The target is 2-amino-4-hydroxy-6-hydroxymethyldihydropteridine pyrophosphokinase: MTQHKAFIALGSNLGKPMDNILSALKALNNDSRWQLLAYSSLYGSKPMGPQDQPDYVNAVCSVSTSLPAAELLQALHDIEDAFGRKRVRHWGERTLDLDLLLFDEQQHQSDSLRVPHPGLYERSFVLYPLVEIAADKLLPNGNTAKQQTETLTEEGLDVLICRSDITI

The starting binder is a nanobody (VHH): QVQLVESGGGLVQAGGSLRLSCAASGFTFSLYIMAWYRQAPGKQRELVAAIDTDGDTDYADFVKGRFTISRGNAKNTVYLQMNSLSVEDTAVYYCATKPERSRMLSKTYWGQGTQVTVSS

Structure prediction before any mutation:
Amino acid sequence: MTQHKAFIALGSNLGKPMDNILSALKALNNDSRWQLLAYSSLYGSKPMGPQDQPDYVNAVCSVSTSLPAAELLQALHDIEDAFGRKRVRHWGERTLDLDLLLFDEQQHQSDSLRVPHPGLYERSFVLYPLVEIAADKLLPNGNTAKQQTETLTEEGLDVLICRSDITI
Amino acid sequence: QVQLVESGGGLVQAGGSLRLSCAASGFTFSLYIMAWYRQAPGKQRELVAAIDTDGDTDYADFVKGRFTISRGNAKNTVYLQMNSLSVEDTAVYYCATKPERSRMLSKTYWGQGTQVTVSS
């Protein structure tokens, strides 16, 4: 079975966001469809969309899996679904986002599967956690993850829980 | 390319009704959450109504049952039926969308807006 290395972004800004991210990491660590390889610290950031949203907690992790990218994405969606939605004065938003950022060197460009994730390149709240676990990861645009952050700022991004303090 | 085109705005007397439409293209409509926002002069843009991919809806408190959002997935169109309009509803109304998944990594797409003017 061919093993693939995938990078996953985690995000939550509803309910108890830090608890949601920690629970998601535990769920990923306990799933037999992959092996959790690494995870970042937990970061705080401001939302990108309408300013009536709470601040986010973000992390990045990596896994090794024999699943194809589309099947891994579906498995991540199943985990998101288990965390549910909040019906507030917003868009019926999910309490947890699990986004497939990278899957080996593969490229997929459909609405149902976009890898590399198009949001990867310009988002400090994804790139800085990615650098924490994989600074030398080569992106399809020719930059390493570390080089890509040199076009961004850490301003507004705070480490909330250091990786060394996380127990999963 | 994501495109949202609003129509159905105009001048209406207080107590009247309007139906706004937003035609969408450039994405798989059934995978996207749709919303209406409005912006009056000198005010911030505010949510009016949203409808998710399952058809569940949410409304701002000021709507007070007067507006109904709906979606026609076969026509790639979202609607806002506005009844019992008052002068306070005068604003530019915007259609907006974003994907249901990847919320933290996705941007919101906006239409050009349609003017609604309610006269006393």

The nanobody's CDR3 reaches into a pocket lined by target Gly11, Tyr56, Asp97, Asp99, His117 and Phe125. Beside it, an arginine-rich target loop lays Trp91 against binder Ile33, Ala35 and Tyr37. Residues are numbered sequentially along each chain, not by an antibody scheme. Every structure and outcome described here is computed rather than measured.

## Variant 1: R103P

Binder Arg103, in CDR3, hydrogen-bonds to target Asn13, Gln53 and Tyr56 and forms a salt bridge with Glu93. Proline gives a predicted gain and enters the baseline. It rests against target Arg94 and Asp97, while binder Glu100 gains a salt bridge to target Arg87. The rigid ring may shape the loop well enough to outweigh the lost polar bonds.

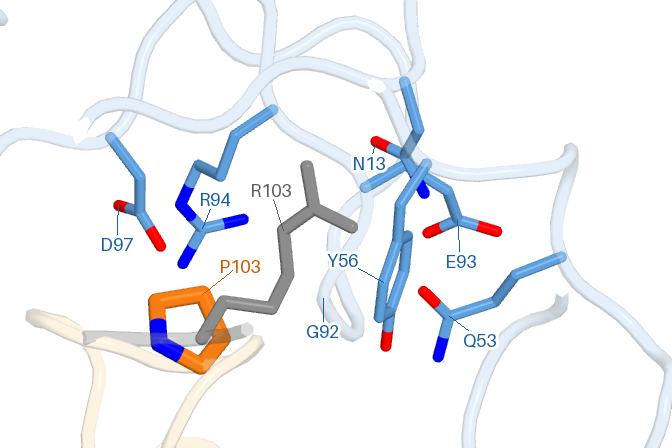
R103P, with the old side chain gray, the new one orange, and target residues including Tyr56, Arg94 and Asp97 blue. Only one of the repeated predictions is pictured each time, with dashes for its possible hydrogen bonds; some don't hold up in repeat predictions, and the text doesn't count them.

## Variant 2: R101Y

In CDR3, Arg101 lies against target His77 and pairs with Glu80 and Asp81 on the same helix. Tyrosine brings a large predicted loss. No reliable pose emerges, plausibly because a neutral ring cannot complement this acidic patch.

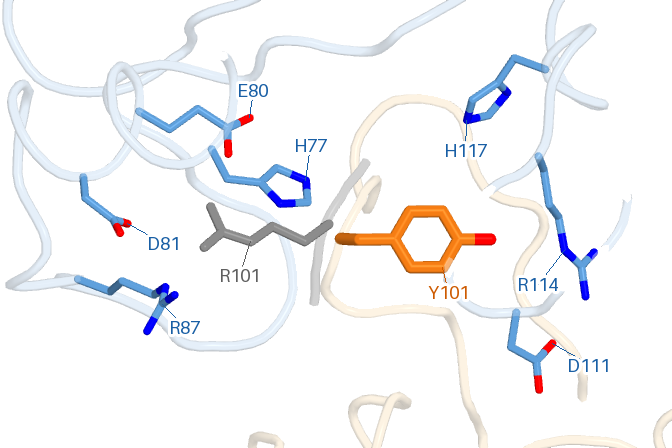
R101Y with target His77, Glu80 and Asp81.

## Variant 3: D56G/P103A

Binder Asp56, in CDR2, has no consistent partner, whereas Pro103 touches target Arg94 and Asp97. The variant comes out far behind in the prediction. Neither new residue holds a contact, and binder Glu100 loses target Arg87. A looser CDR3 could be responsible, but the substitutions are not tested separately.

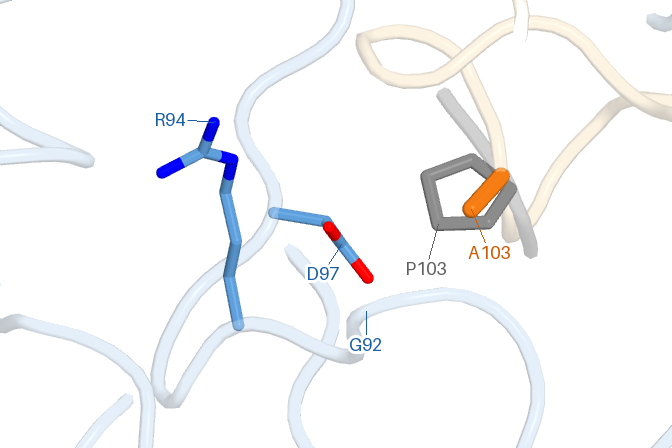
P103A with target Gly92, Arg94 and Asp97.

## Variant 4: M104I

Met104 of CDR3 sits against target Gly11, Ser12, Asn13 and Tyr56. Computed binding is essentially unchanged with isoleucine, so the baseline keeps methionine. Isoleucine retains those neighbours and adds target Asp97, suggesting that the pocket accepts another hydrophobic residue of similar size.

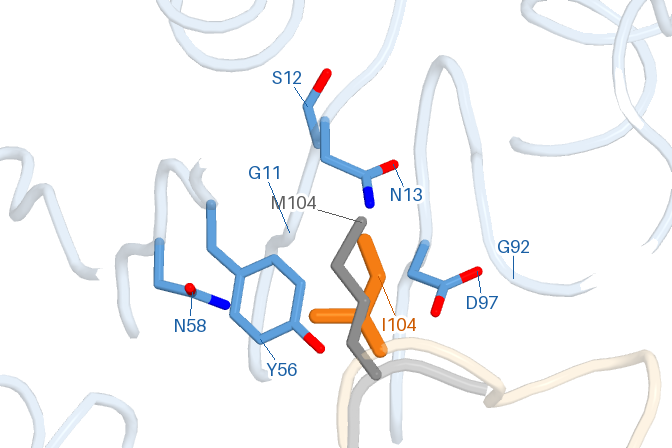
M104I with target Gly11, Asn13, Tyr56 and Asp97.

## Variant 5: K98H/M104V

Within CDR3, Lys98 leans on target Trp91, and Met104 fills the pocket by target Tyr56. The modelled interface deteriorates sharply. The binder cannot be placed with confidence; valine may be too short or histidine a poor neighbour for the tryptophan, and their effects cannot be separated.

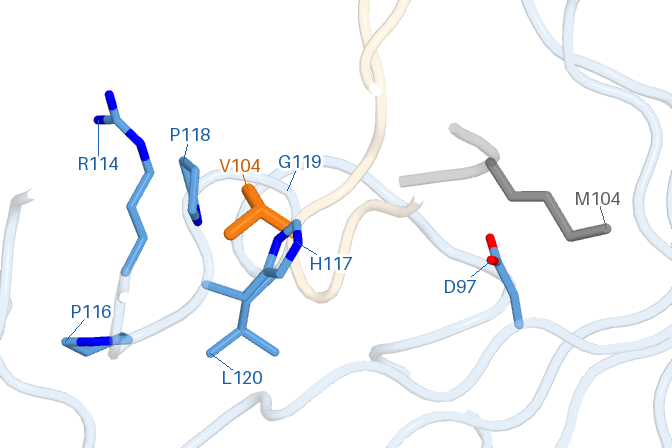
M104V, with the variant laid onto the earlier design's pose, beside target Asp97, Pro116 and His117.

## Variant 6: A35E

Ala35 of CDR1 lies against target Trp91. With glutamate, computed binding goes down. The new residue finds no steady partner, and binder Ile33 and Tyr37 lose the tryptophan, although Leu47 gains it. A larger, charged group probably disturbs this nonpolar seat.

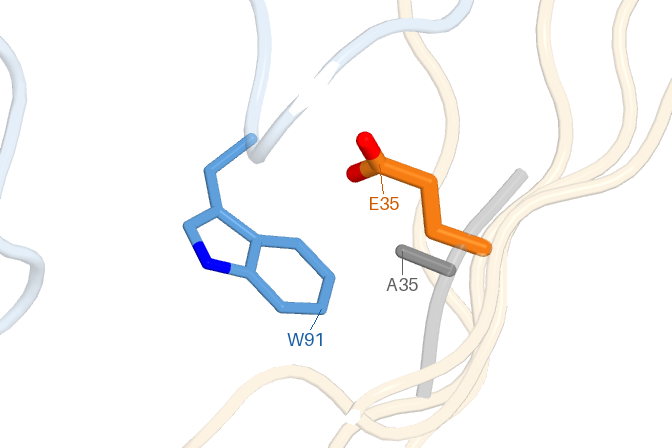
A35E with target Trp91.

## Variant 7: L105Q

Leu105 of CDR3 nestles among target Asp99, His117, Phe125 and Val126, its backbone bonded to Arg123. The predicted loss with glutamine is large. The pose becomes uncertain, perhaps because a polar amide is costly to bury beside phenylalanine and valine.

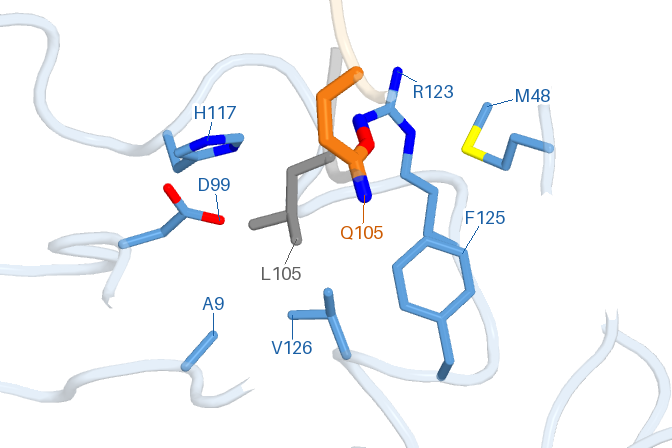
L105Q with target His117, Phe125 and Val126.

## Variant 8: D58T/R101K

Asp58 of CDR2 grazes target Arg89 and His90, while binder Arg101 pairs with target Glu80 and Asp81. Together the substitutions fall far behind in the prediction. Thr58 engages target His90 and the Arg89 backbone, but Lys101 keeps only target His77. The lost salt bridges are a likely cause, though neither change is isolated.

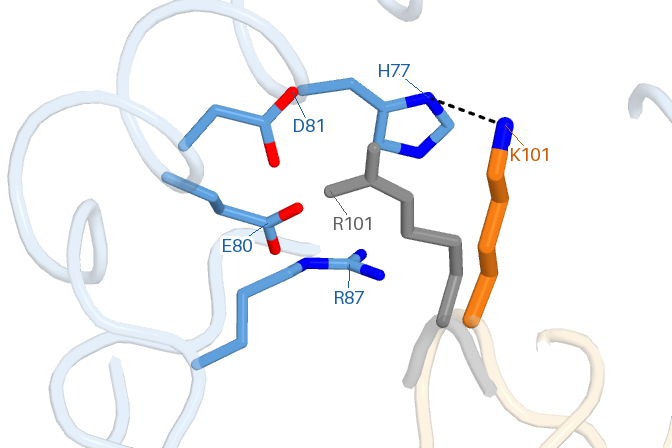
R101K with target His77, Glu80 and Asp81.

## Variant 9: T57N

Thr57, in CDR2, makes no lasting contact with the target. The modelled interface improves with asparagine, which joins Pro103 in the baseline. Asn57 only brushes target His90, and the contacts do not explain the gain.

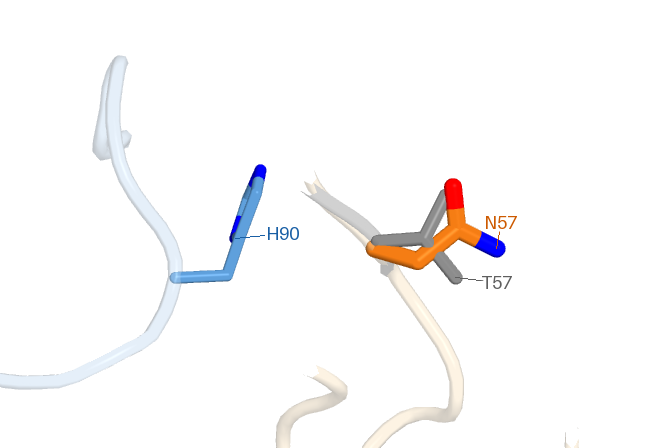
T57N with target His90.

## Variant 10: L105F

Binder Leu105 now touches target Asp99, His117, Arg123 and Val126. Computed binding drops steeply with phenylalanine. The ring also reaches target Gly119 and Phe125, but the nanobody shifts, and its Thr28 and Tyr37 lose contacts with target Asp111 and Pro50, respectively. Extra bulk seems to be accommodated at the expense of the fit elsewhere.

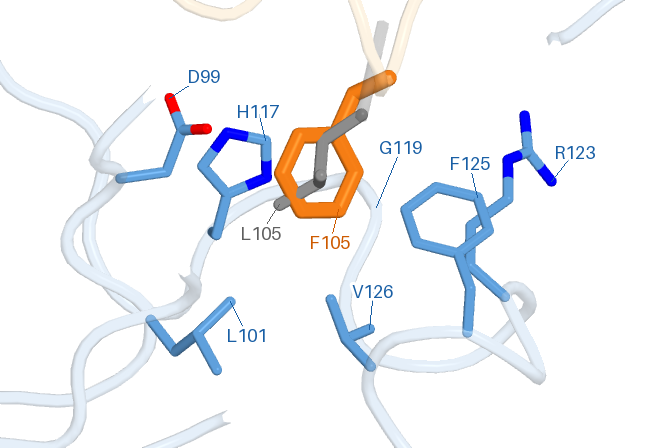
L105F with target His117, Gly119 and Phe125.

## Variant 11: R101Y

This substitution recurs on the newer baseline, where binder Arg101 still meets target His77, Glu80 and Asp81. Again there is a large predicted loss. No dependable pose is found, reinforcing the inference that the salt bridges anchor CDR3.

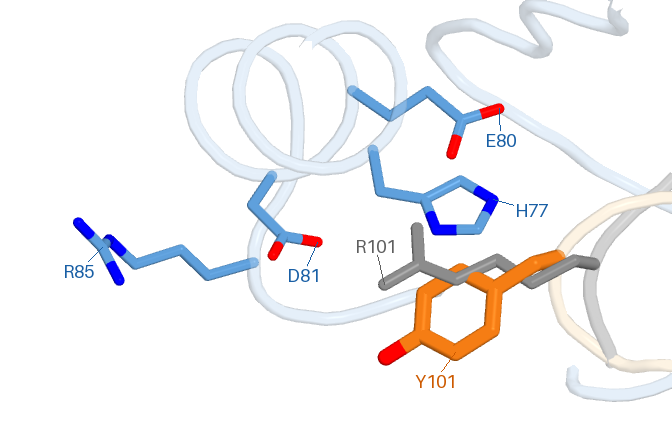
R101Y with target His77, Glu80, Asp81 and Arg85.

## Variant 12: D58E

Binder Asp58 now forms a salt bridge with target Arg89 and touches His90. Glutamate comes out behind in the prediction. It still lies against Arg89 but loses the bridge and the histidine, so side-chain length appears to matter even when charge is conserved.

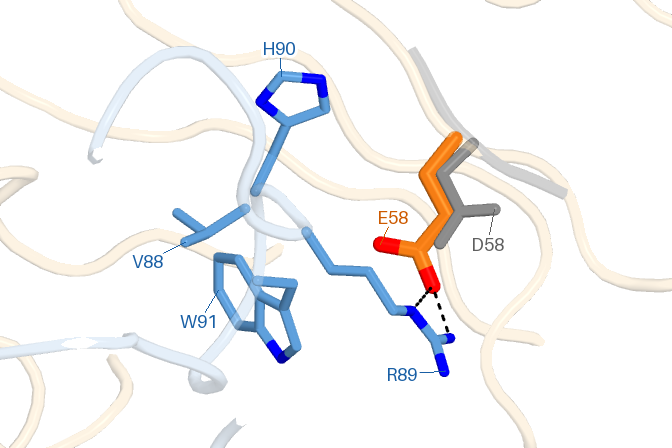
D58E with target Arg89 and His90.

## Variant 13: N57L

Binder Asn57 makes only a glancing contact with target His90. With leucine, the modelled interface deteriorates. Leu57 has no stable partner, and binder Asp52 and Asp56 both lose target His90. Asparagine may therefore help indirectly, by supporting the shape of CDR2 better than leucine or threonine.

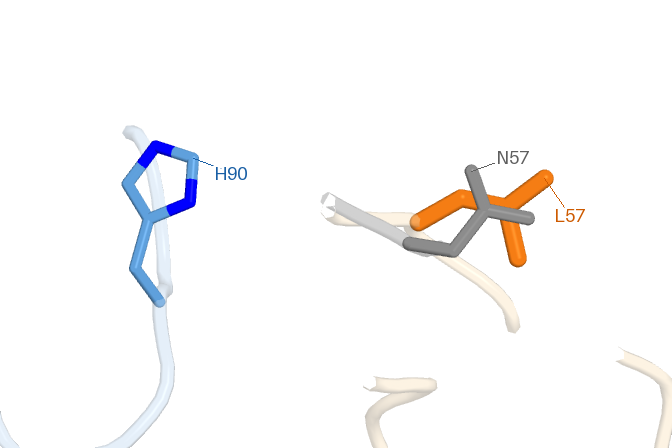
N57L with target His90.

## Variant 14: S102G/L105W

Ser102 of CDR3 hydrogen-bonds to target Asp99 and His117, which binder Leu105 also touches. Computed binding falls by a wide margin. The complex has no trustworthy pose, which could reflect the missing hydroxyl, the oversized indole or both.

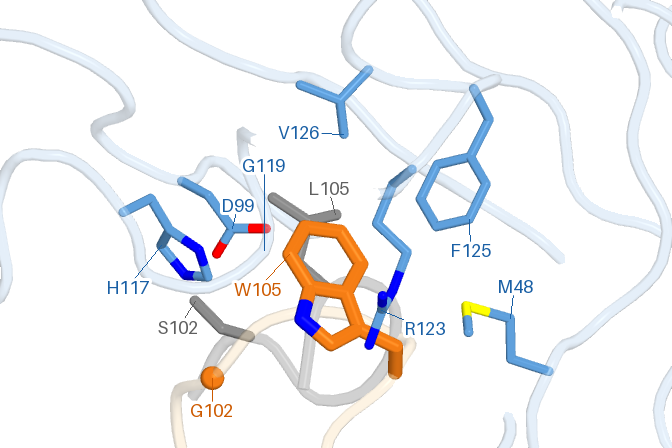
S102G/L105W with target Asp99, His117 and Phe125.

## Variant 15: D56G/E100D

Binder Asp56 now rests on target His90, and Glu100 of CDR3 pairs with target Arg87 and Arg94. The variant comes out ahead in the prediction, and both substitutions enter the baseline. Gly56 skims the histidine, while Asp100 preserves the salt bridges and a backbone hydrogen bond to target Arg94. These contacts do not explain the gain, and neither change can be credited alone. The tolerance of glycine here does hint that P103A drove the loss in variant 3.

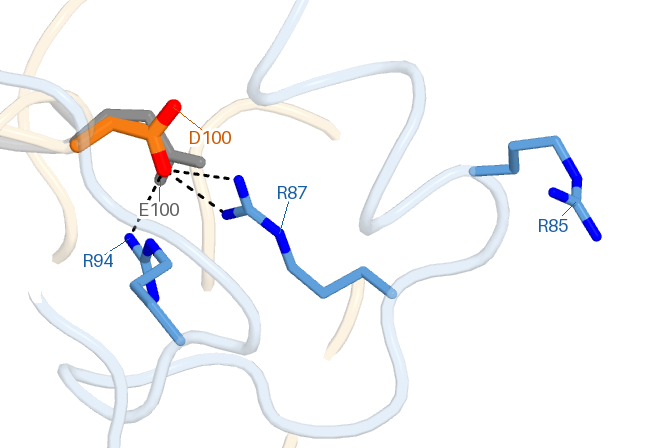
E100D with target Arg85, Arg87 and Arg94.

## Variant 16: A35W

Binder Ala35 still supports target Trp91. Replacing it with tryptophan produces a large predicted loss. The new residue hydrogen-bonds to the backbone of target Trp91, but the pose moves and binder Ile33 loses that residue. As with glutamate, a larger side chain probably takes space that the target's ring needs.

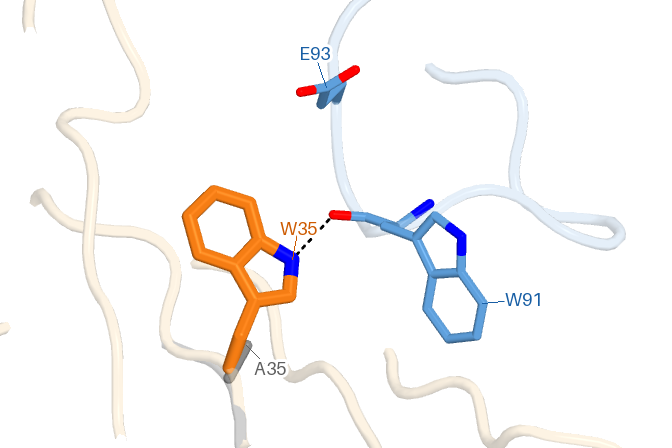
A35W, with the old binder laid onto the new pose, beside target Trp91 and Glu93.

## What the predictions favour

The best design is variant 15, which carries D56G/T57N/E100D/R103P and stands far ahead of the start in the prediction, with a confidently modelled interface: QVQLVESGGGLVQAGGSLRLSCAASGFTFSLYIMAWYRQAPGKQRELVAAIDTDGGNDYADFVKGRFTISRGNAKNTVYLQMNSLSVEDTAVYYCATKPDRSPMLSKTYWGQGTQVTVSS

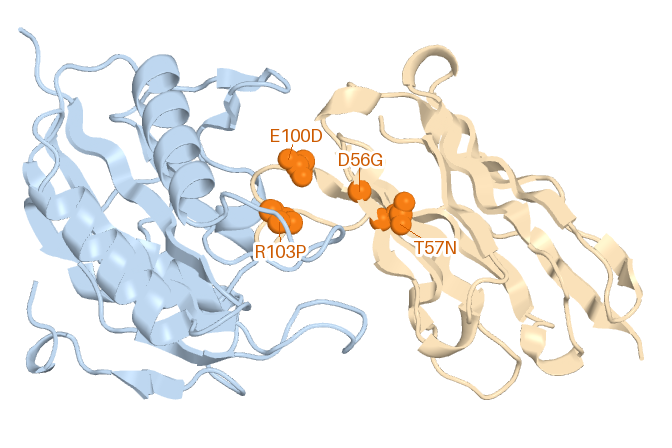
The final complex, with the target pale blue, the binder pale orange and side chains that differ from the start as orange spheres.

CDR3 carries much of the modelled interface. The predictions favour an acid at binder position 100 facing target Arg87 and Arg94, arginine at 101 facing target Glu80 and Asp81, and proline at 103. Binder Ser102 supplies hydrogen bonds, though it is never varied alone. The pocket suits medium-sized hydrophobic side chains: methionine or isoleucine at 104 and leucine at 105.

Target Trp91 appears to be the other anchor, seated best when a small alanine occupies binder position 35 beside Ile33 and Tyr37. In CDR2, the predictions prefer Asn57 and Asp58 near target Arg89 and His90, while Gly56 is favoured only in combination with Asp100. They argue against bulk or charge at binder position 35, polar or aromatic replacements at 105, leucine at 57, a longer acid at 58, and giving up the arginine at 101.